Reading the interface of a minibinder against a DUF6957 protein

The starting design is a helical minibinder of 93 residues that rests its first and third helices against a bacterial DUF6957 domain-containing protein. None of these binders has been made or assayed, so every structure and binding effect is a prediction.

Target sequence: MKELHEITDLLYGDGKPMSGSKVGQDEAVRIVRERHPYAEYCLVSNWRWLDLDVTQEQRDELVRTNRQPVVIYAHTVIYDSQRKWDVGDFVRTSYLHKFEDDFIFQTLNTIYILIGDGIRTKTSLENLGRIF

Starting binder sequence: MSPKEERAALKEAQDDAESLRSLYEVVRDMAERANRRHGVPADEVARDLAELEGYIARIEVAIAARDFKTANALIKKMFNVAMGLVDKYKKYQ

Predicted structure:
């Protein structure tokens, strides 16, 4: 079934391997806290970098608001400094603001620390919206 | 149906069933979070998940019988039910 395949590919499908943090969790947190001492942060694993196929209008709006058409879907929260998420929860981030050092995924309100390796793939806003 | 056509139909149905099990896990995680964080009653969550589990069992029986017409009809029904539950539980995320 084509529609089912599109949705499950978003969550579990093949993609391009992508490295996250090359340092351990404690060191990754230390780096983030040193650079961003007042930011809230969330450690995630089993994550997927989702490039969003957007219209030019959508892209222009994201740029105007200091965002990029990328989100992370992570199957597993390891730790959330705000306690907004429980350990083991899945999370879908808001749009990317800034990406640093291959593991510091900053949104406008939260820093997501990408632990271990992940998968990079492309999807549409329509497909993303069917789940999230 | 030729043997080649039967192998393709079997592969397709098995792949769809595997994808539905993955979608079930997403619905389960969303529903459990709705119960945990927003107080959606546990018996309501259990009933919703049991419906999907019932479809999984019926699909497995149909595939084992090589009844692809029945299997594909059940796959479509389960998908629609599962997506309705995603919409239901999405507001609690």
């Amino acid at each position: 079934m084509k529609e089912l395949h599109e949705i499950t590919d978003l969550l579990y499908g093949d993609g391009k391997p992508m490295s996250g943090s090359k340092v351990g969790q404690d060191e990754a947190v230390r780096i983030v806290r040193e650079r961003h001492p007042y930011a809230e942060y969330c450690l995630v694993s089993n994550w997927r970098w989702l490039d969003l196929d957007v219209t030019q209008e959508q892209r222009d709006e994201l740029v105007r608001t200091n965002r990029q058409p990328v989100v992370i879907y992570a199957h597993t929260v390891i730790y959330d400094s705000q306690r907004k998420w429980d350990v083991g929860d899945f999370v879908r981030t808001s749009y990317l603001h800034k990406f640093e050092d291959d593991f510091i995924f900053q949104t406008l309100n939260t820093i997501y620390i990408l632990i271990g390796d992940g998968i990079r793939t492309k999807t549409s806003l329509e497909n993303l919206g069917r789940i999230f | 149906m030729s043997p080649k056509e039967e192998r393709a139909a079997l592969k397709e149905a098995q792949d769809d069933a595997e994808s539905l099990r993955s979608l079930y896990e997403v619905v389960r995680d969303m529903a459990e979070r709705a119960n945990r964080r927003h107080g959606v009653p546990a018996d309501e969550v259990a009933r919703d998940l049991a419906e999907l589990e019932g479809y999984i069992a019926r699909i497995e029986v149909a595939i084992a019988a090589r009844d692809f017409k029945t299997a594909n009809a059940l796959i479509k029904k389960m998908f629609n039910v599962a997506m309705g539950l995603v919409d239901k539980y999405k507001k609690y995320q």

Binder helix 1 runs along the target's N-terminal helix, past Leu4, Thr8 and Tyr12, then presents arginines to a target loop containing Asp86, Asp89 and Phe90. Binder helix 3 covers target Met1 and Ile7 and reaches the target's C-terminal Ile131 and Phe132. Each candidate is made from, and compared with, the best design so far, called the incumbent. All edits are to the binder.

1. What does E25M do in helix 1? It is predicted to boost binding greatly. Binder Glu25 only grazes target Tyr12, whereas methionine packs against it, and a flexible nonpolar chain probably suits the aromatic ring better than a carboxylate does. Nearby contacts shift too: binder Leu23 gains target Leu4, while binder Val26 eases away from target Tyr12. The edit is carried forward.

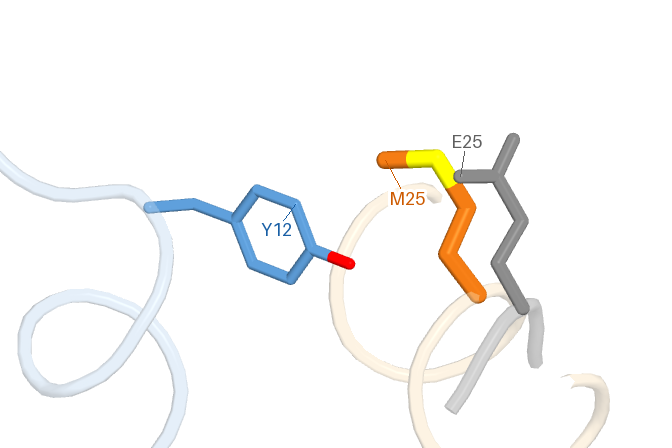
E25M beside target Tyr12, with the old side chain in gray, the new one in orange and target residues in blue. Only one of the repeated predictions is pictured each time, with dashes for its possible hydrogen bonds; a bond that most other predictions lack is treated as absent in the text.

2. How do M30R and R37E fare together? The candidate ranks far lower, and it cannot be placed reliably on the target. In the incumbent, binder Arg37 hydrogen-bonds to the backbone of target Lys84 and pairs with target Asp86, which would likely repel a glutamate. Binder Arg30 would also bring charge near the target's nonpolar Phe90 and Ile131. Either edit could be responsible.

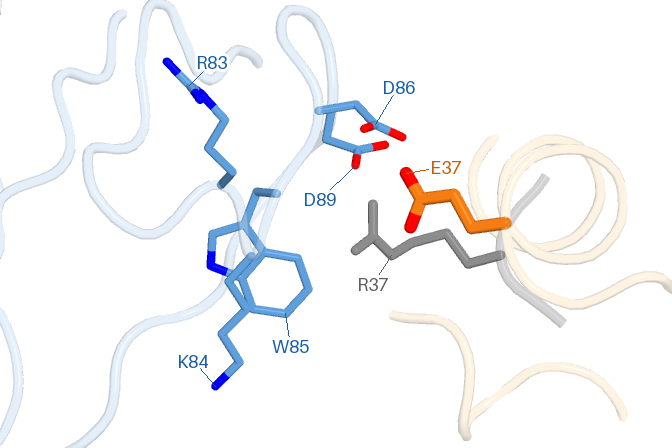
R37E, overlaid on the incumbent's pose, near target Lys84, Trp85 and Asp86.

3. What follows from F79L and M83Y in helix 3? The pair is computed to be strongly unfavorable. Binder Phe79 spans target Met1, Glu3, Leu4 and Ile7, but the smaller leucine holds only Met1 and Leu4. Tyrosine in place of binder Met83 keeps target Ile7 and loses target Arg130. Thinner packing is a plausible cause, though the two effects cannot be separated.

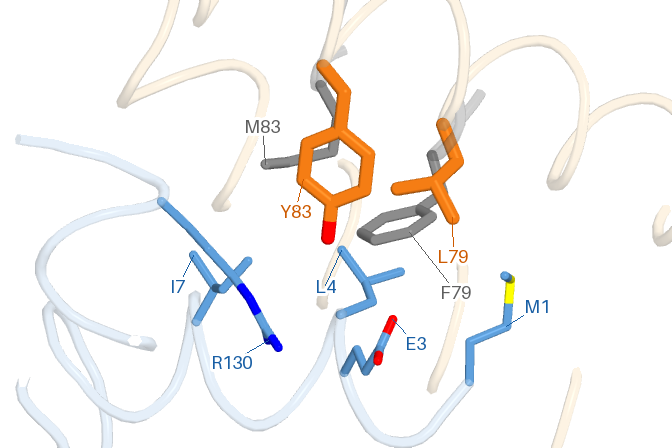
F79L and M83Y with target Met1, Glu3, Leu4, Ile7 and Arg130.

4. Where does a candidate with S19T, R33I and K90T rank? It ranks much lower, with no dependable bound arrangement. In the incumbent, binder Arg33 lies against target Trp85 and Phe90 and bonds to the latter's backbone, while binder Lys90 bonds to the backbone of target Gly129. Short, branched replacements probably cannot reach as far. Threonine may also crowd the spot where binder Ser19 meets target Leu4, His5 and Thr8.

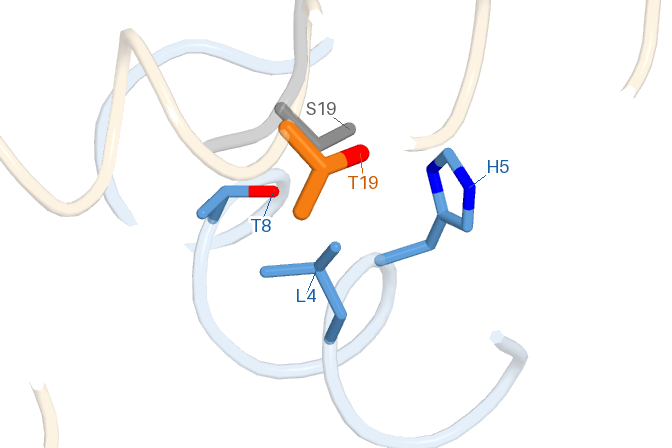
S19T, superimposed on the incumbent's pose, with target Leu4, His5 and Thr8.

5. What is the effect of D15L, L23Y and V86Y? They are predicted to be severely deleterious, and the binder's position becomes uncertain. Binder Asp15 only skims target His5 in the incumbent, but binder Leu23 and Val86 sit against target Leu4 and Ile131, respectively. Tyrosines may be too bulky for those spaces, although no edit can be blamed individually here.

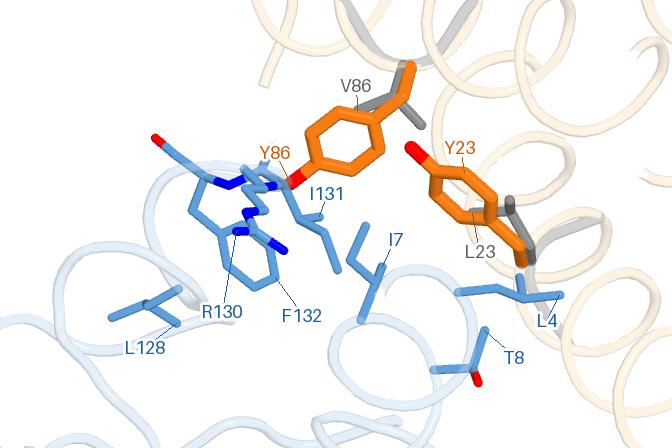
L23Y and V86Y, laid onto the incumbent's pose, near target Leu4, Ile7, Arg130 and Ile131.

6. How does the design respond to S19A and V26I? It ranks higher and becomes the incumbent. Binder Ala19 gives up serine's hydrogen bonds to target His5 and Thr8, yet nestles against both and against target Leu4. Binder Ile26 packs against target Leu11, Tyr12 and Ile131, which valine only brushes. Alanine's preference for helices and isoleucine's extra carbon could each contribute, and both edits are kept.

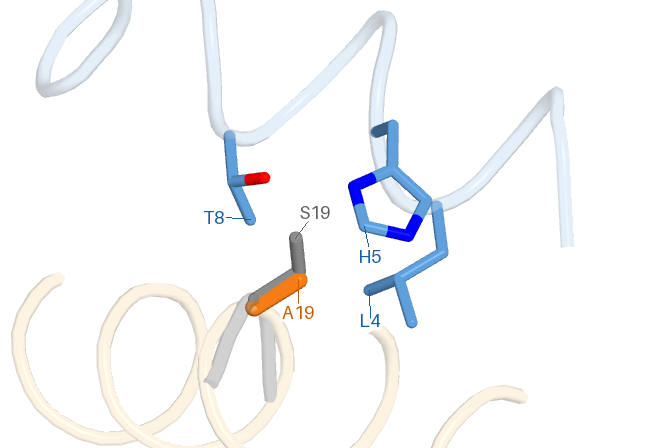
S19A with target Leu4, His5 and Thr8.

7. What comes of the charge reversal K77E? It is predicted to be neutral. Neither lysine nor glutamate at this helix 3 position keeps a lasting contact with the target, which probably explains the indifference. Binder Arg37 gains a hydrogen bond to the backbone of target Arg83 without evident benefit, and the incumbent stays.

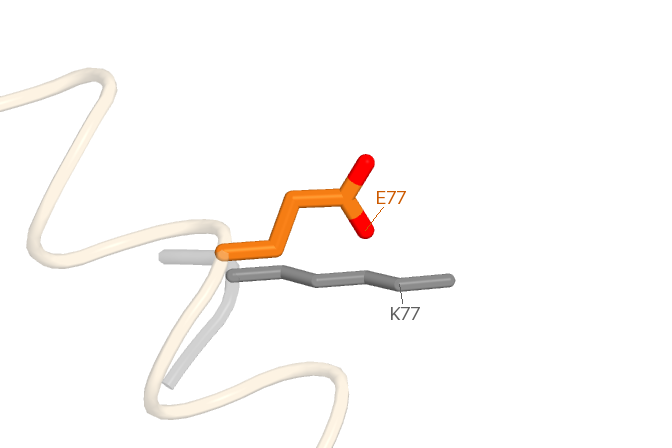
K77E, with no target residue close enough to draw.

8. And what of E51L, in helix 2? The ranking is essentially unchanged. Neither glutamate nor leucine engages the target steadily from here, so the added nonpolar surface seems to have nothing to bind. The edit is not kept.

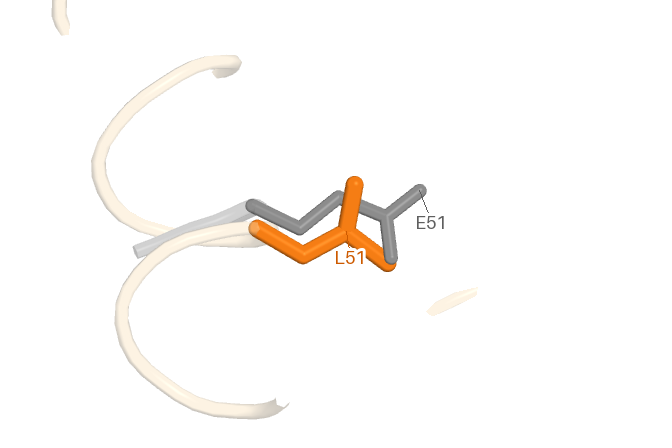
E51L, with no target residue within drawing range.

9. What does V86Y do by itself? It is predicted to diminish binding sharply. The tyrosine packs against target Arg130 and Ile131, which valine touches lightly, and hydrogen-bonds to the backbone of target Ile131 and Phe132. Among other shifts, however, binder Ile26 loses its packing with target Ile131, as does binder Asp16 with target Met1. The large ring may win its own contacts by disturbing the wider fit.

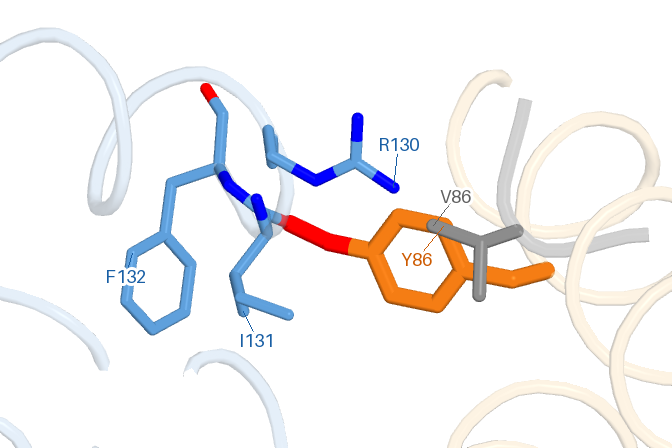
V86Y with target Arg130, Ile131 and Phe132.

10. How does S22E compare with the incumbent? It ranks about level and is set aside. Glutamate lies against target Thr8 and Tyr12 just as binder Ser22 does. The site appears to have room for a longer chain, but the charge finds no new partner.

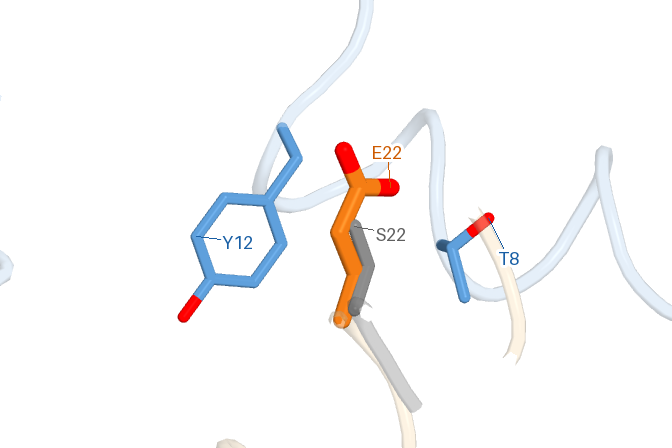
S22E beside target Thr8 and Tyr12.

11. What happens with F79Q and V86A? The combination is computed to be highly unfavorable. Of phenylalanine's partners, binder Gln79 retains only target Leu4, while binder Ala86 just reaches target Ile131. Binder Asp16 also loses its hydrogen bond to the backbone of target Met1. Together with candidate 3, this suggests that the broad ring of binder Phe79 matters, though neither candidate changes it alone.

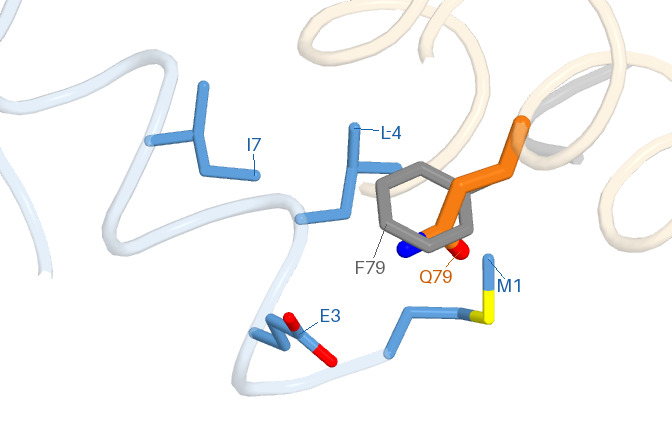
F79Q with target Met1, Glu3, Leu4 and Ile7.

12. What is the outcome of D15P? The edit is predicted to be neutral and is not adopted. Proline, like aspartate, makes only glancing contact with target His5. Binder Asp16 gains packing with target Leu4, while binder Ala19 loses it with target His5. Proline often disrupts a helix, and these contacts do not explain why it is tolerated.

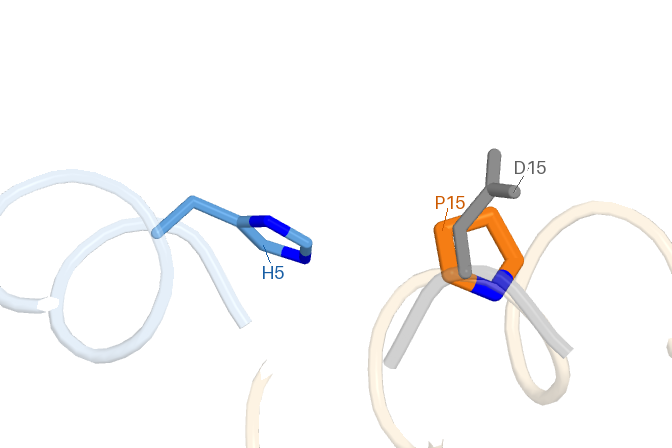
D15P beside target His5.

13. How do E12D, D16Y and R37L perform as a set? They rank far lower. Binder Tyr16 lies against target Met1 and His5 but lacks aspartate's hydrogen bonds to them. Binder Leu37 likewise keeps target Trp85 but cannot bond to the backbone of target Lys84. Shortening binder Glu12 removes only a faint touch on target Met1, so the lost hydrogen bonds are the likelier cause.

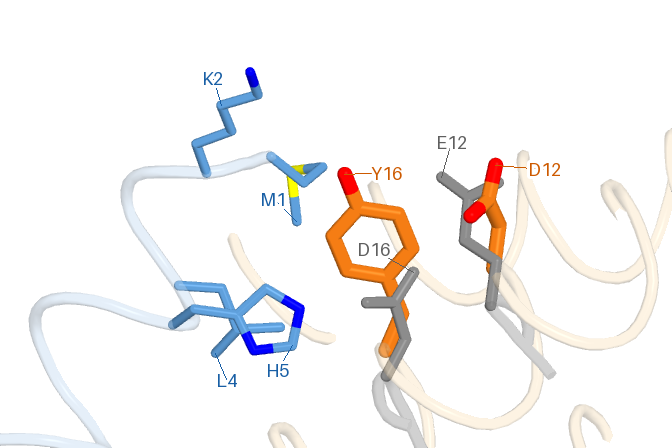
D16Y and E12D with target Met1, Lys2, Leu4 and His5.

14. What results from pairing S22I with L23E? The pair is predicted to be strongly deleterious, and no trustworthy complex emerges. Binder Leu23 rests on target Leu4 in the incumbent, so glutamate would put a charge against a hydrophobic side chain. Because binder position 22 accepts a larger residue in candidate 10, suspicion falls on L23E, although isoleucine's branching could also matter.

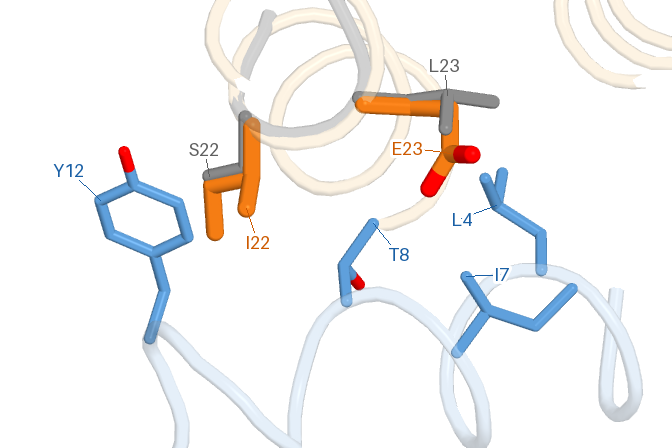
S22I and L23E, overlaid on the incumbent's pose, with target Leu4, Ile7, Thr8 and Tyr12.

15. Where do R33M and Q93W leave the design? It ranks lower. Binder Met33 preserves packing with target Trp85 and Phe90 but forfeits arginine's salt bridge to target Asp89 and its bond to the target Phe90 backbone. Binder Arg36 also loses its bridge to target Asp86. Binder Trp93 adds packing against the same aromatic residues, apparently too little to make up for the polar losses.

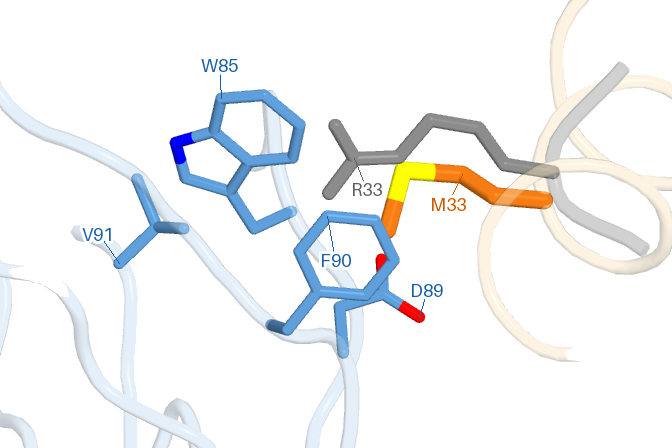
R33M with target Trp85, Asp89, Phe90 and Val91.

16. What does R37K bring? Its computed effect is neutral, so arginine stays. Lysine keeps the hydrogen bond to the backbone of target Lys84 and trades packing with target Trp85 for a salt bridge to target Asp86. Set beside the glutamate and leucine candidates, this suggests that the position needs a long, positive hydrogen-bond donor of either kind.

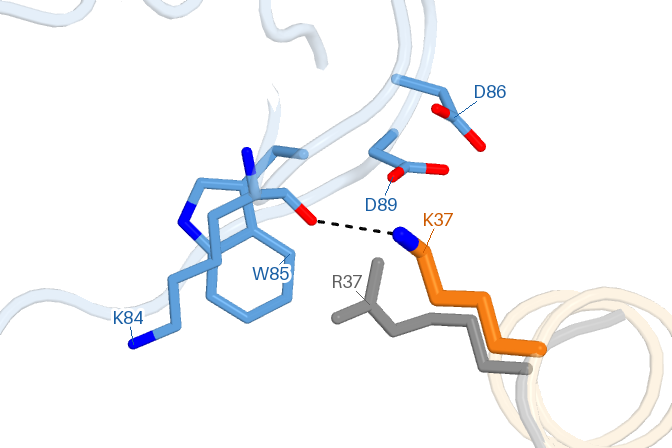
R37K with target Lys84, Trp85, Asp86 and Asp89.

17. How does K76L fare in helix 3? It ranks alongside the incumbent and is not retained. Leucine settles against target Met1, which binder Lys76 scarcely reaches. A little more packing on a terminal residue, often a mobile part of a protein, may be worth very little.

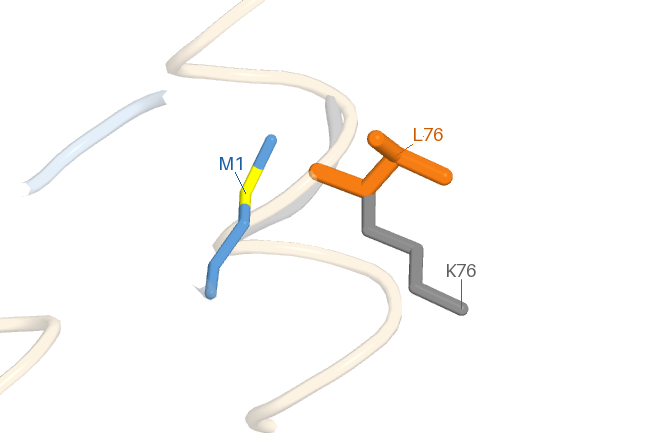
K76L beside target Met1.

18. What do S22N, M30S and K77E do in combination? They are predicted to be beneficial, and all three enter the incumbent. Binder Asn22 keeps target Thr8 and Tyr12, binder Ser30 grazes target Phe90 but no longer Ile131, and binder Glu77 has no steady partner. Elsewhere, binder Arg37, Lys76 and Met83 gain contacts with target Arg83, Met1 and Arg130, respectively, while binder Ala19 loses target Thr8. A subtle resettling is possible, but the contacts at the edited sites do not explain the gain. K77E alone is neutral, which points toward the other edits or a joint effect.

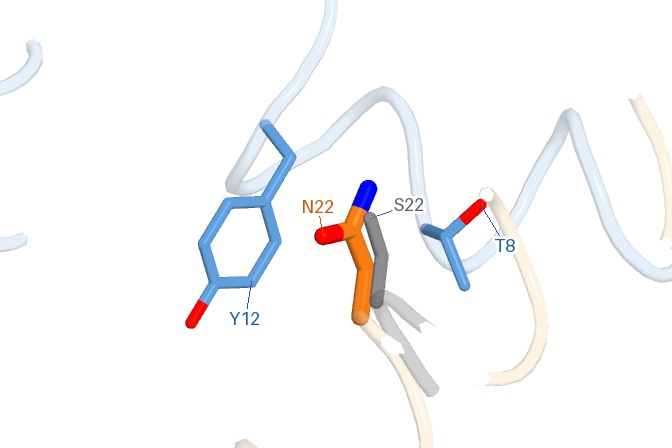
S22N beside target Thr8 and Tyr12.

19. What is the effect of N22L? Predicted binding is about the same, and asparagine remains. Leucine meets the same target residues, Thr8 and Tyr12, so an amide does not seem essential at this position.

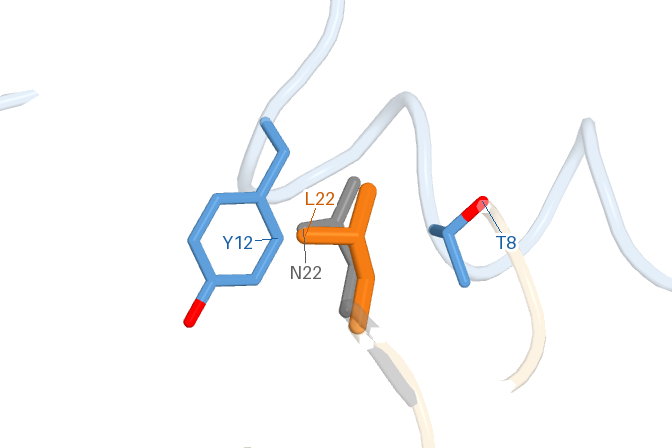
N22L beside target Thr8 and Tyr12.

The best design overall is candidate 18, which ranks far higher than the start and has a confidently predicted interface. It carries S19A, S22N, E25M, V26I, M30S and K77E.

Final binder sequence: MSPKEERAALKEAQDDAEALRNLYMIVRDSAERANRRHGVPADEVARDLAELEGYIARIEVAIAARDFKTANALIKEMFNVAMGLVDKYKKYQ

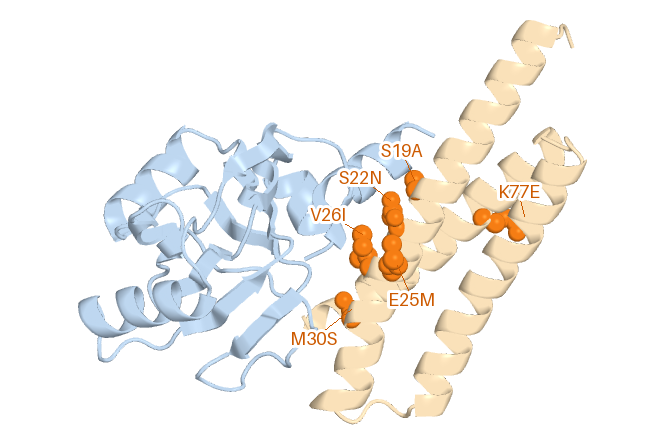
The whole final complex, with the target in pale blue, the binder in pale orange and side chains that differ from the start as orange spheres.

Along the target's N-terminal helix, the predictions favor nonpolar side chains of fitting size. The clearest case is binder Met25 on target Tyr12. Grouped edits also support a small residue at binder position 19, leucine at 23 and isoleucine at 26, with binder Phe79 and Met83 covering target Ile7. Binder position 22 accepts varied chemistry.

Around that patch, the predictions favor polar anchors: binder Asp16 bonding to target Met1 and His5, and long, positive side chains at binder positions 33 and 37 facing the target's acidic loop. Binder Arg36 and Lys90 add polar contacts, though neither is examined alone. The clearest thing to avoid is tyrosine at binder position 86, where compact valine is preferred. With less certainty, the predictions also discourage charge or extra bulk at binder position 23, smaller replacements for binder Phe79, and trading the anchors' hydrogen bonds and salt bridges for packing alone.